Biochemist: The target is a TumE family toxin-antitoxin protein from Spirosoma: MKLRIEFIDESVLYTNEYITSTIRKYAFQWQTASDSWLVRWDNVPHFPKIASFPHHRHDYRTGQEVVTDSFDVVLIDVLIYIGDQLQKA

The starting minibinder is: LLLRISVLDFDADRPDFKFLLNLGLGGPTRKILVIAARRIDGTNRYEVYYEVRDPDDPAPAEPDPSGMTRAEVVDVTDGELTFTVPLDDALLQ

A model of the two together, with the target as the first chain:
């Protein structure tokens, strides 16, 4: 299932989830209205050395990609994070 | 929290179409946001309904819109269905 979710500041979250009885694959990507990347959550197994492997978070907001630990997020976890960030702005 | 949601790659089945969007809502008991869409006969228009359920009380195999809340449909185009869902404190708790 693919969703596009628009927030009050016109920033956008793109979602992609694939769920079977045995696997869950996800990607949540938060972008500005002009398609600049802000934060991405996914479980693609590219970072085997992080504690949360395969789950990880990309932060692009400083102009460089920063990859950190992330738990196995679902959409509401991401929405709460974004809502909190929008309140701080 | 008001969400404007677009279902991408929306390919309407014939005749009636339903879909289940299982959104893990936060809080101690993780809720499920169920979304169902039904095509209005002979049109490209859709009725969209939603409800919040407990994980232990799953949606029926065939959703009954009479017990659900109707969402405002904002846009219907080939490949996308756009609507709004208000998530209040009950949905986030």
């Amino acid at each position: 299932m693919k969703l596009r979710i628009e927030f009050i500041d016109e920033s956008v979250l793109y979602t992609n989830e694939y769920i079977t009885s045995t696997i869950r694959k996800y990607a949540f990507q938060w972008q500005t209205a002009s398609d600049s990347w802000l934060v991405r959550w996914d479980n693609v197994p590219h970072f085997p050395k992080i504690a949360s492997f395969p789950h990880h978070r990309h932060d692009y907001r400083t102009g460089q990609e920063v990859v950190t630990d992330s738990f196995d997020v679902v959409l509401i976890d991401v929405l709460i994070y974004i809502g909190d960030q929008l309140q701080k702005a | 929290l008001l969400l404007r949601i677009s279902v991408l790659d929306f390919d309407a089945d014939r005749p009636d179409f339903k879909f289940l969007l299982n959104l893990g809502l936060g809080g101690p008991t993780r809720k499920i946001l169920v979304i169902a869409a039904r095509r209005i006969d002979g049109t490209n228009r859709y009725e969209v309904y939603y409800e919040v359920r407990d994980p232990d009380d799953p949606a029926p195999a065939e959703p009954d819109p009479s017990g659900m809340t109707r969402a405002e449909v904002v846009d219907v185009t080939d490949g996308e269905l756009t609507f709004t869902v208000p998530l209040d404190d009950a949905l986030l708790q």

Where do they meet?

Structural biologist: The binder's first strand pairs with the target's K2, R4 and E6 through backbone hydrogen bonds. Hydrophobic binder side chains cover the target's strand residues L3 and I5 and helix residues L75, I76 and L79. All structures and binding outcomes here are computed predictions, not measurements.

Biochemist: What does the first step, I5L + L92N in the binder, do?

Structural biologist: The modelled interaction gets weaker. In the parent sequence, first-strand I5 rests against target L3 and loop residue L92 against target I76. The variant has no reliable pose, but altered shape at one contact or added polarity at the other could be responsible.

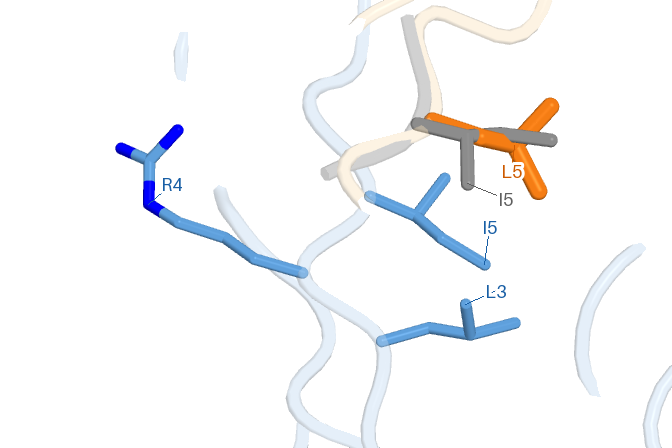
I5L beside target L3, R4 and I5, with the old side chain gray, the new one orange and target residues blue. These views use one predicted model apiece and draw its polar contacts as dashes; some don't hold up in repeat predictions, and the text doesn't count them.

Biochemist: And I5H + L25D + R30E?

Structural biologist: These are expected to hurt, and the binder's placement becomes uncertain. Loop residue R30 has no steady contact, but I5 and L25 cover target L3 and I76, greasy surfaces that probably suit histidine and aspartate poorly.

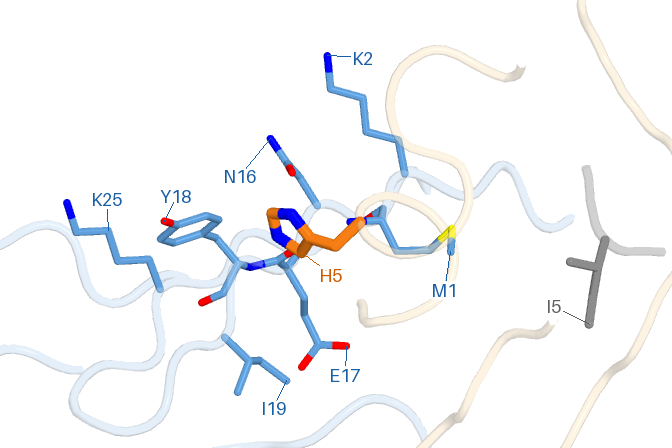
I5H overlaid on the earlier pose, near target M1, K2 and E17.

Biochemist: What about G27L + V73G?

Structural biologist: The pair is predicted to be beneficial and enters the parent sequence. Neither loop position steadily touches the target before or after, and binder L25 loses its packing on target I76, so these contacts don't explain the gain.

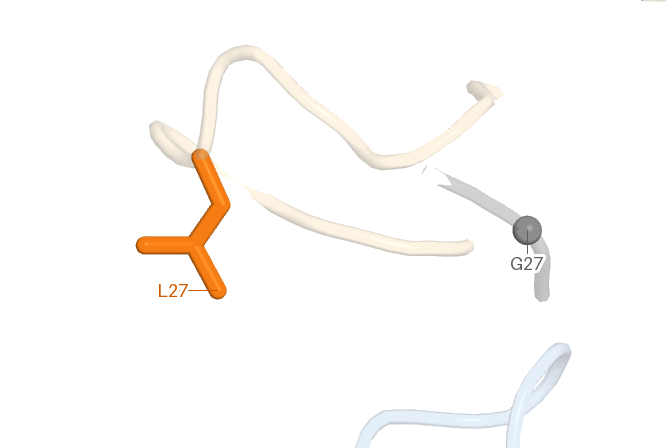
G27L, with the old binder overlaid on the new pose and no target residue close enough to draw.

Biochemist: How does L2F + R4E fare?

Structural biologist: It is predicted to destabilize the complex greatly, leaving no dependable pose. In the parent's first strand, L2 grazes target E6 and R4 pairs with its backbone. A glutamate there might be repelled by E6.

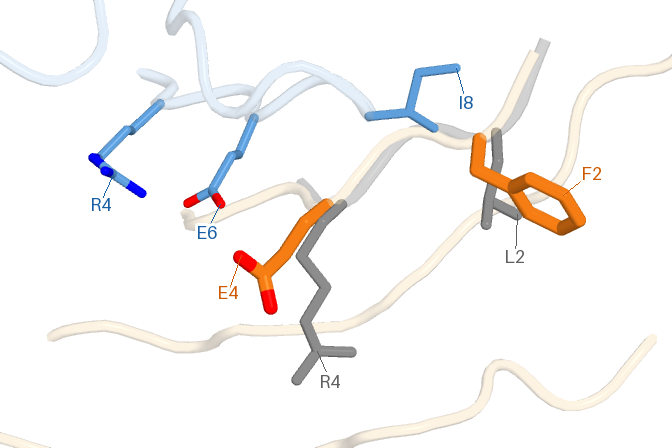
R4E and L2F near target R4, E6 and I8.

Biochemist: And L20G + L21F + L25A + L87S?

Structural biologist: The modelled interaction gets much weaker, with no clear pose. Of these binder leucines, only second-strand L21 really packs on the target, at L75. Putting glycine and serine into strands might undermine the binder's own fold.

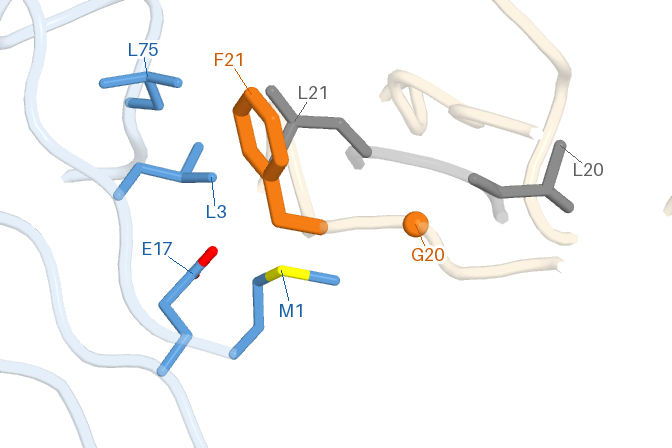
L21F and L20G near target M1, L3, E17 and L75.

Biochemist: What happens with L21V + R30L?

Structural biologist: They are expected to hurt badly, and no convincing pose emerges. Binder R30 now hydrogen-bonds to the target's D72 backbone, lies against V74 and forms a salt bridge with D77. Leucine can make neither polar interaction, and valine may fall short of target L75.

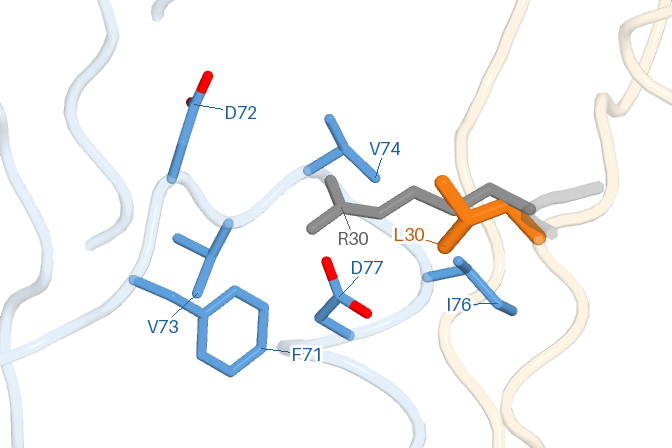
R30L overlaid on the earlier pose, near target D72, V74 and D77.

Biochemist: And F17W + F19A + R30K?

Structural biologist: This is predicted to be neutral, so the parent stays. Binder loop position 17 remains out of contact, second-strand A19 gives up phenylalanine's packing on target M1, and K30 holds none of arginine's contacts steadily. Those contacts appear dispensable in this combination.

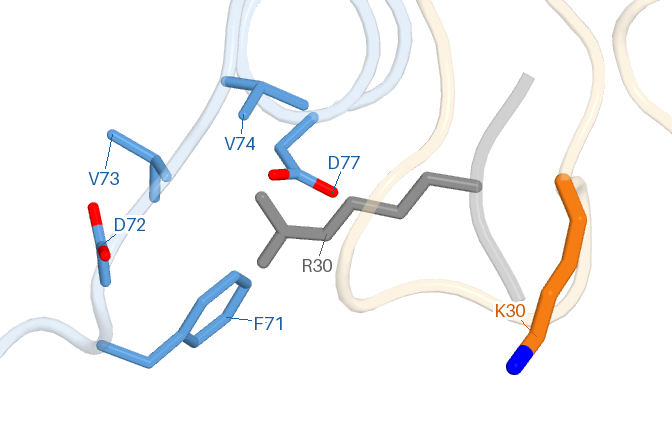
R30K near target D72, V74 and D77.

Biochemist: What of R4I + L21F?

Structural biologist: The modelled interaction is about unchanged, and neither is kept. Binder I4 preserves the backbone bond to target E6 and adds packing there, so that pairing needs no arginine. Binder F21 trades target L75 for M1.

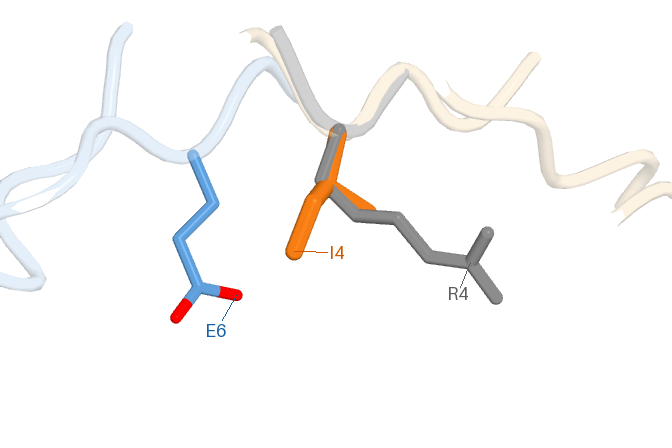
R4I beside target E6.

Biochemist: And V7R + L23I + R30F?

Structural biologist: A large destabilization is predicted, without a trustworthy pose. Arginine brings charge to where binder V7 meets target L3. Isoleucine reshapes the second strand's contact with target L75 and I76, and phenylalanine cannot form a salt bridge with D77. Any could contribute.

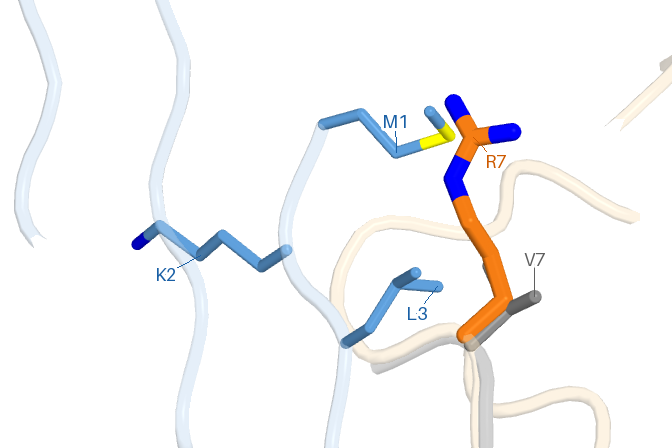
V7R near target M1, K2 and L3.

Biochemist: How about L3Y + S6D + L23V?

Structural biologist: These are predicted to be highly deleterious, leaving the pose unresolved. Binder L3 nestles against target I5, F7 and L79, where tyrosine may be too bulky. Aspartate, a poor strand former, could disturb binder S6's pairing with target R4, while valine shortens the side chain facing L75 and I76.

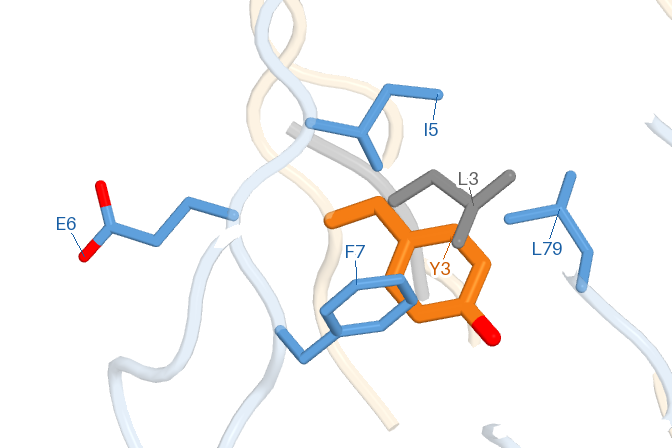
L3Y near target I5, F7 and L79.

Biochemist: And L21W + L25I?

Structural biologist: The modelled interaction gets weaker. The pose shifts: binder W21 leaves target L75 and only brushes M1, while I25 skims target I76. Binder D9 gains contacts with target M1 and K2, apparently too little to compensate.

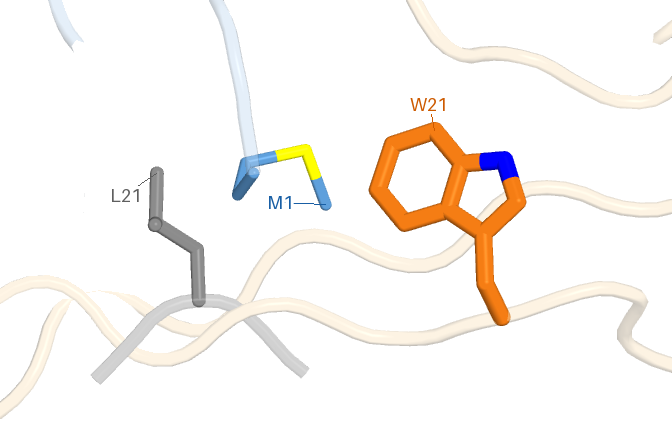
L21W near target M1, with the old binder overlaid on the new pose.

Biochemist: What does V7T + L21K + L23F + L92R do?

Structural biologist: It is expected to hurt. Binder T7 still meets target L3, F23 reaches M1, L3 and L75, and binder D9 again engages M1 and K2. But K21 abandons target L75, R92 makes no steady contact, and target R4 loses side-chain interactions with binder S6 and E80. The losses seem to dominate.

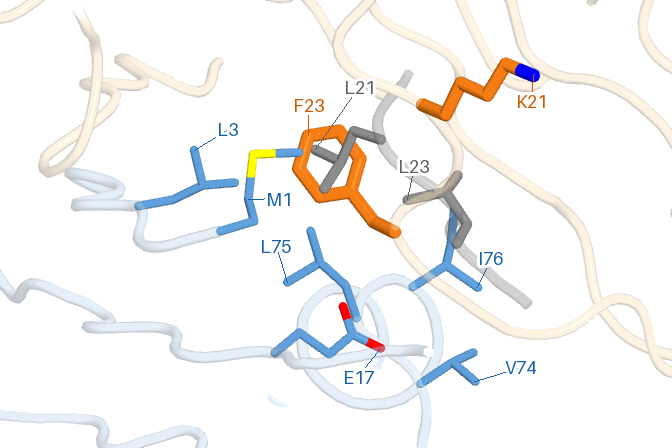
L23F and L21K near target M1, L3, L75 and I76.

Biochemist: And F17W + F19A + L23S + R30K?

Structural biologist: The modelled interaction gets stronger, and all four join the parent sequence. The other three were neutral together, which points to L23S in this background. Oddly, serine gives up packing on target L75 and I76 and merely grazes V74. Its small size may let neighbours settle: binder K30 now contacts target V74 and bridges to D77, and binder L92 packs against target I80.

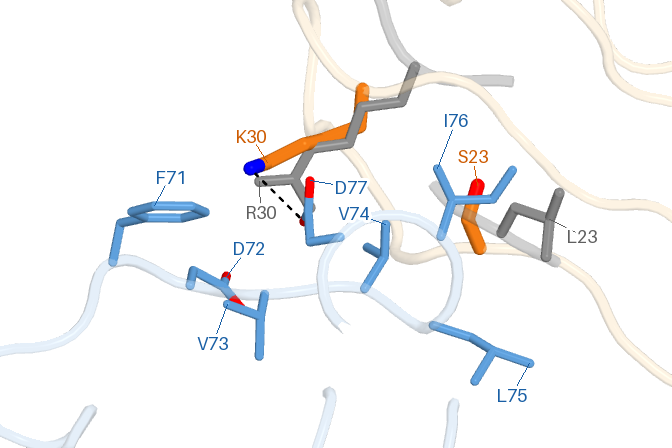
R30K and L23S near target V74, L75, I76 and D77.

Biochemist: What about L3S + V7R + L33Y?

Structural biologist: They are expected to hurt severely, and no pose is reliable. Each makes a hydrophobic contact more polar: binder L3 on target I5, F7 and L79, binder V7 on target L3, and third-strand L33 on target I76. Poorer coverage of that surface is a plausible cause.

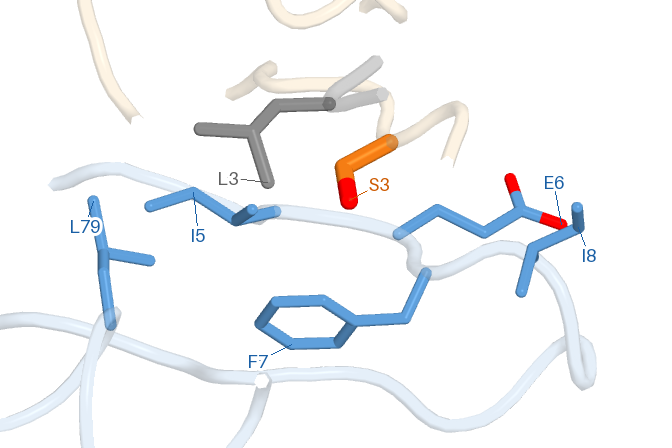
L3S near target I5, F7 and L79.

Biochemist: And L20N + E80T + L91D?

Structural biologist: These are predicted to stabilize the complex and are carried forward. Binder N20 brushes target M1 as leucine did, T80 has no steady contact, and loop residue D91 just reaches target I76. The benefit may be indirect, since binder L8 gains packing on target Y14 and binder L33 on L75.

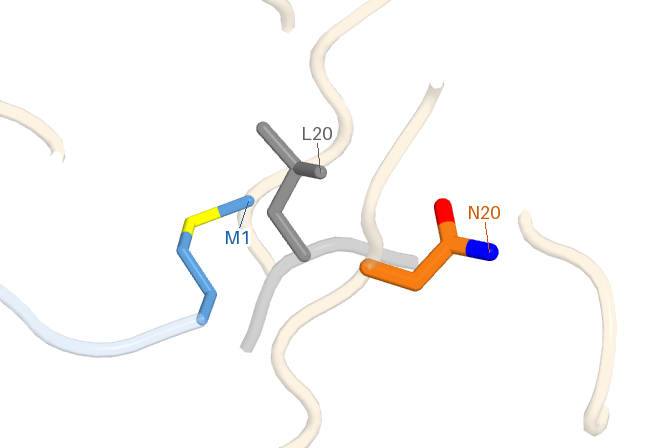
L20N near target M1.

Biochemist: How does S6D + L8E + K30I + L92M fare?

Structural biologist: The modelled interaction gets far weaker, with no settled pose. Binder L8 lies against target K2, L3, R4 and Y14, packing that glutamate probably cannot match. Isoleucine removes the charge facing target D77, while the other substitutions alter positions meeting target R4 and I80.

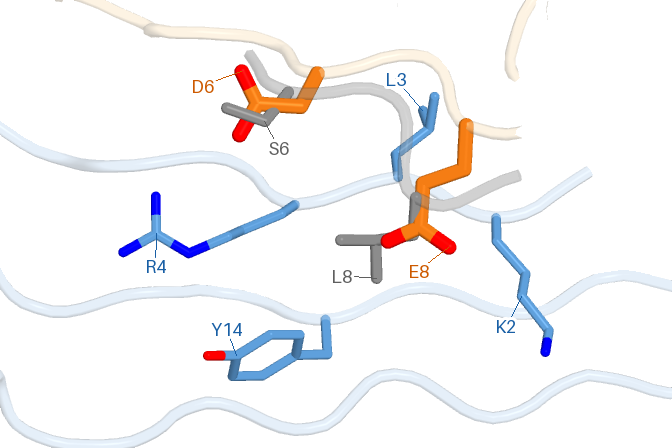
L8E and S6D near target K2, L3, R4 and Y14.

Biochemist: And L1M + N20H + S23N + I35T?

Structural biologist: They are predicted to be strongly deleterious. The pose shifts, and binder M1 keeps target F7 but loses L79 and G83. Binder S23 by now hydrogen-bonds to target E17 and the L75 backbone; asparagine does neither. Binder H20 packs on target M1, but T35 and L21 lose it, and binder L27 and K30 lose contacts with target R24 and D72.

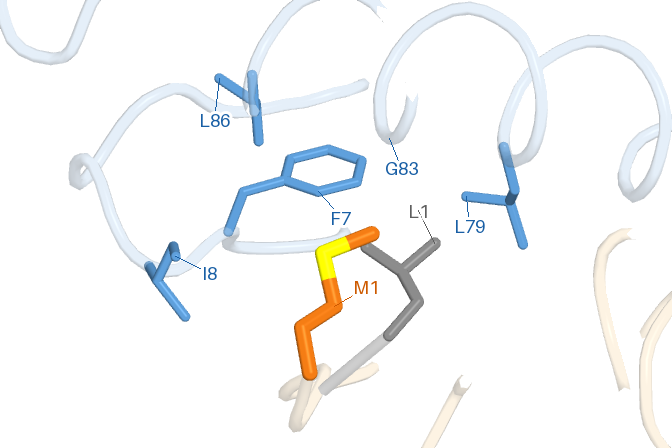
L1M near target F7, L79 and G83.

Biochemist: Which design is best overall?

Structural biologist: The one carrying F17W + F19A + L20N + L23S + G27L + R30K + V73G + E80T + L91D. It is predicted to bind far better than the start, with a confidently modelled interface: LLLRISVLDFDADRPDWKANLNSGLGLPTKKILVIAARRIDGTNRYEVYYEVRDPDDPAPAEPDPSGMTRAEGVDVTDGTLTFTVPLDDADLQ

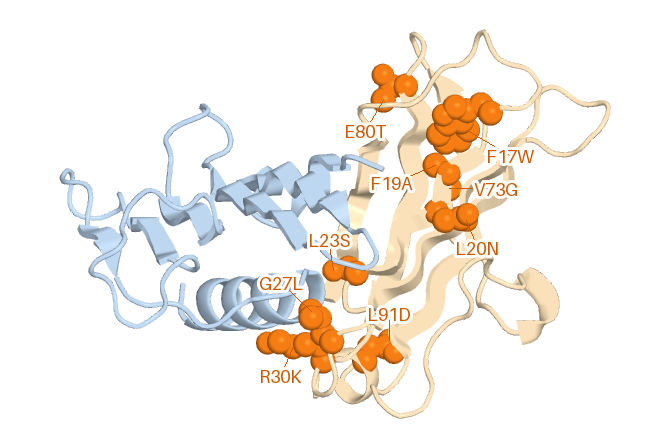
The final complex, with the target pale blue, the binder pale orange and side chains that differ from the start as orange spheres.

Biochemist: So what does this target want from a binder?

Structural biologist: The predictions favor a strand that pairs with target K2, R4 and E6, with aliphatic side chains at binder positions 1, 3, 5, 7 and 8 covering target M1, L3, I5, F7, Y14 and L79. Hydrophobic binder residues 21 and 35 add packing on target M1, while 33, 52 and 92 cover the helix at L75, I76 and I80.

They also favor a small serine at binder position 23, bonding to target E17 and the L75 backbone, and lysine or arginine at 30, facing target D77. They disfavor combinations that put charge or polarity on the hydrophobic contacts, aspartate at binder position 6, or a hydrophobic residue at 30. Because substitutions came in groups, most of these individual preferences remain inferences.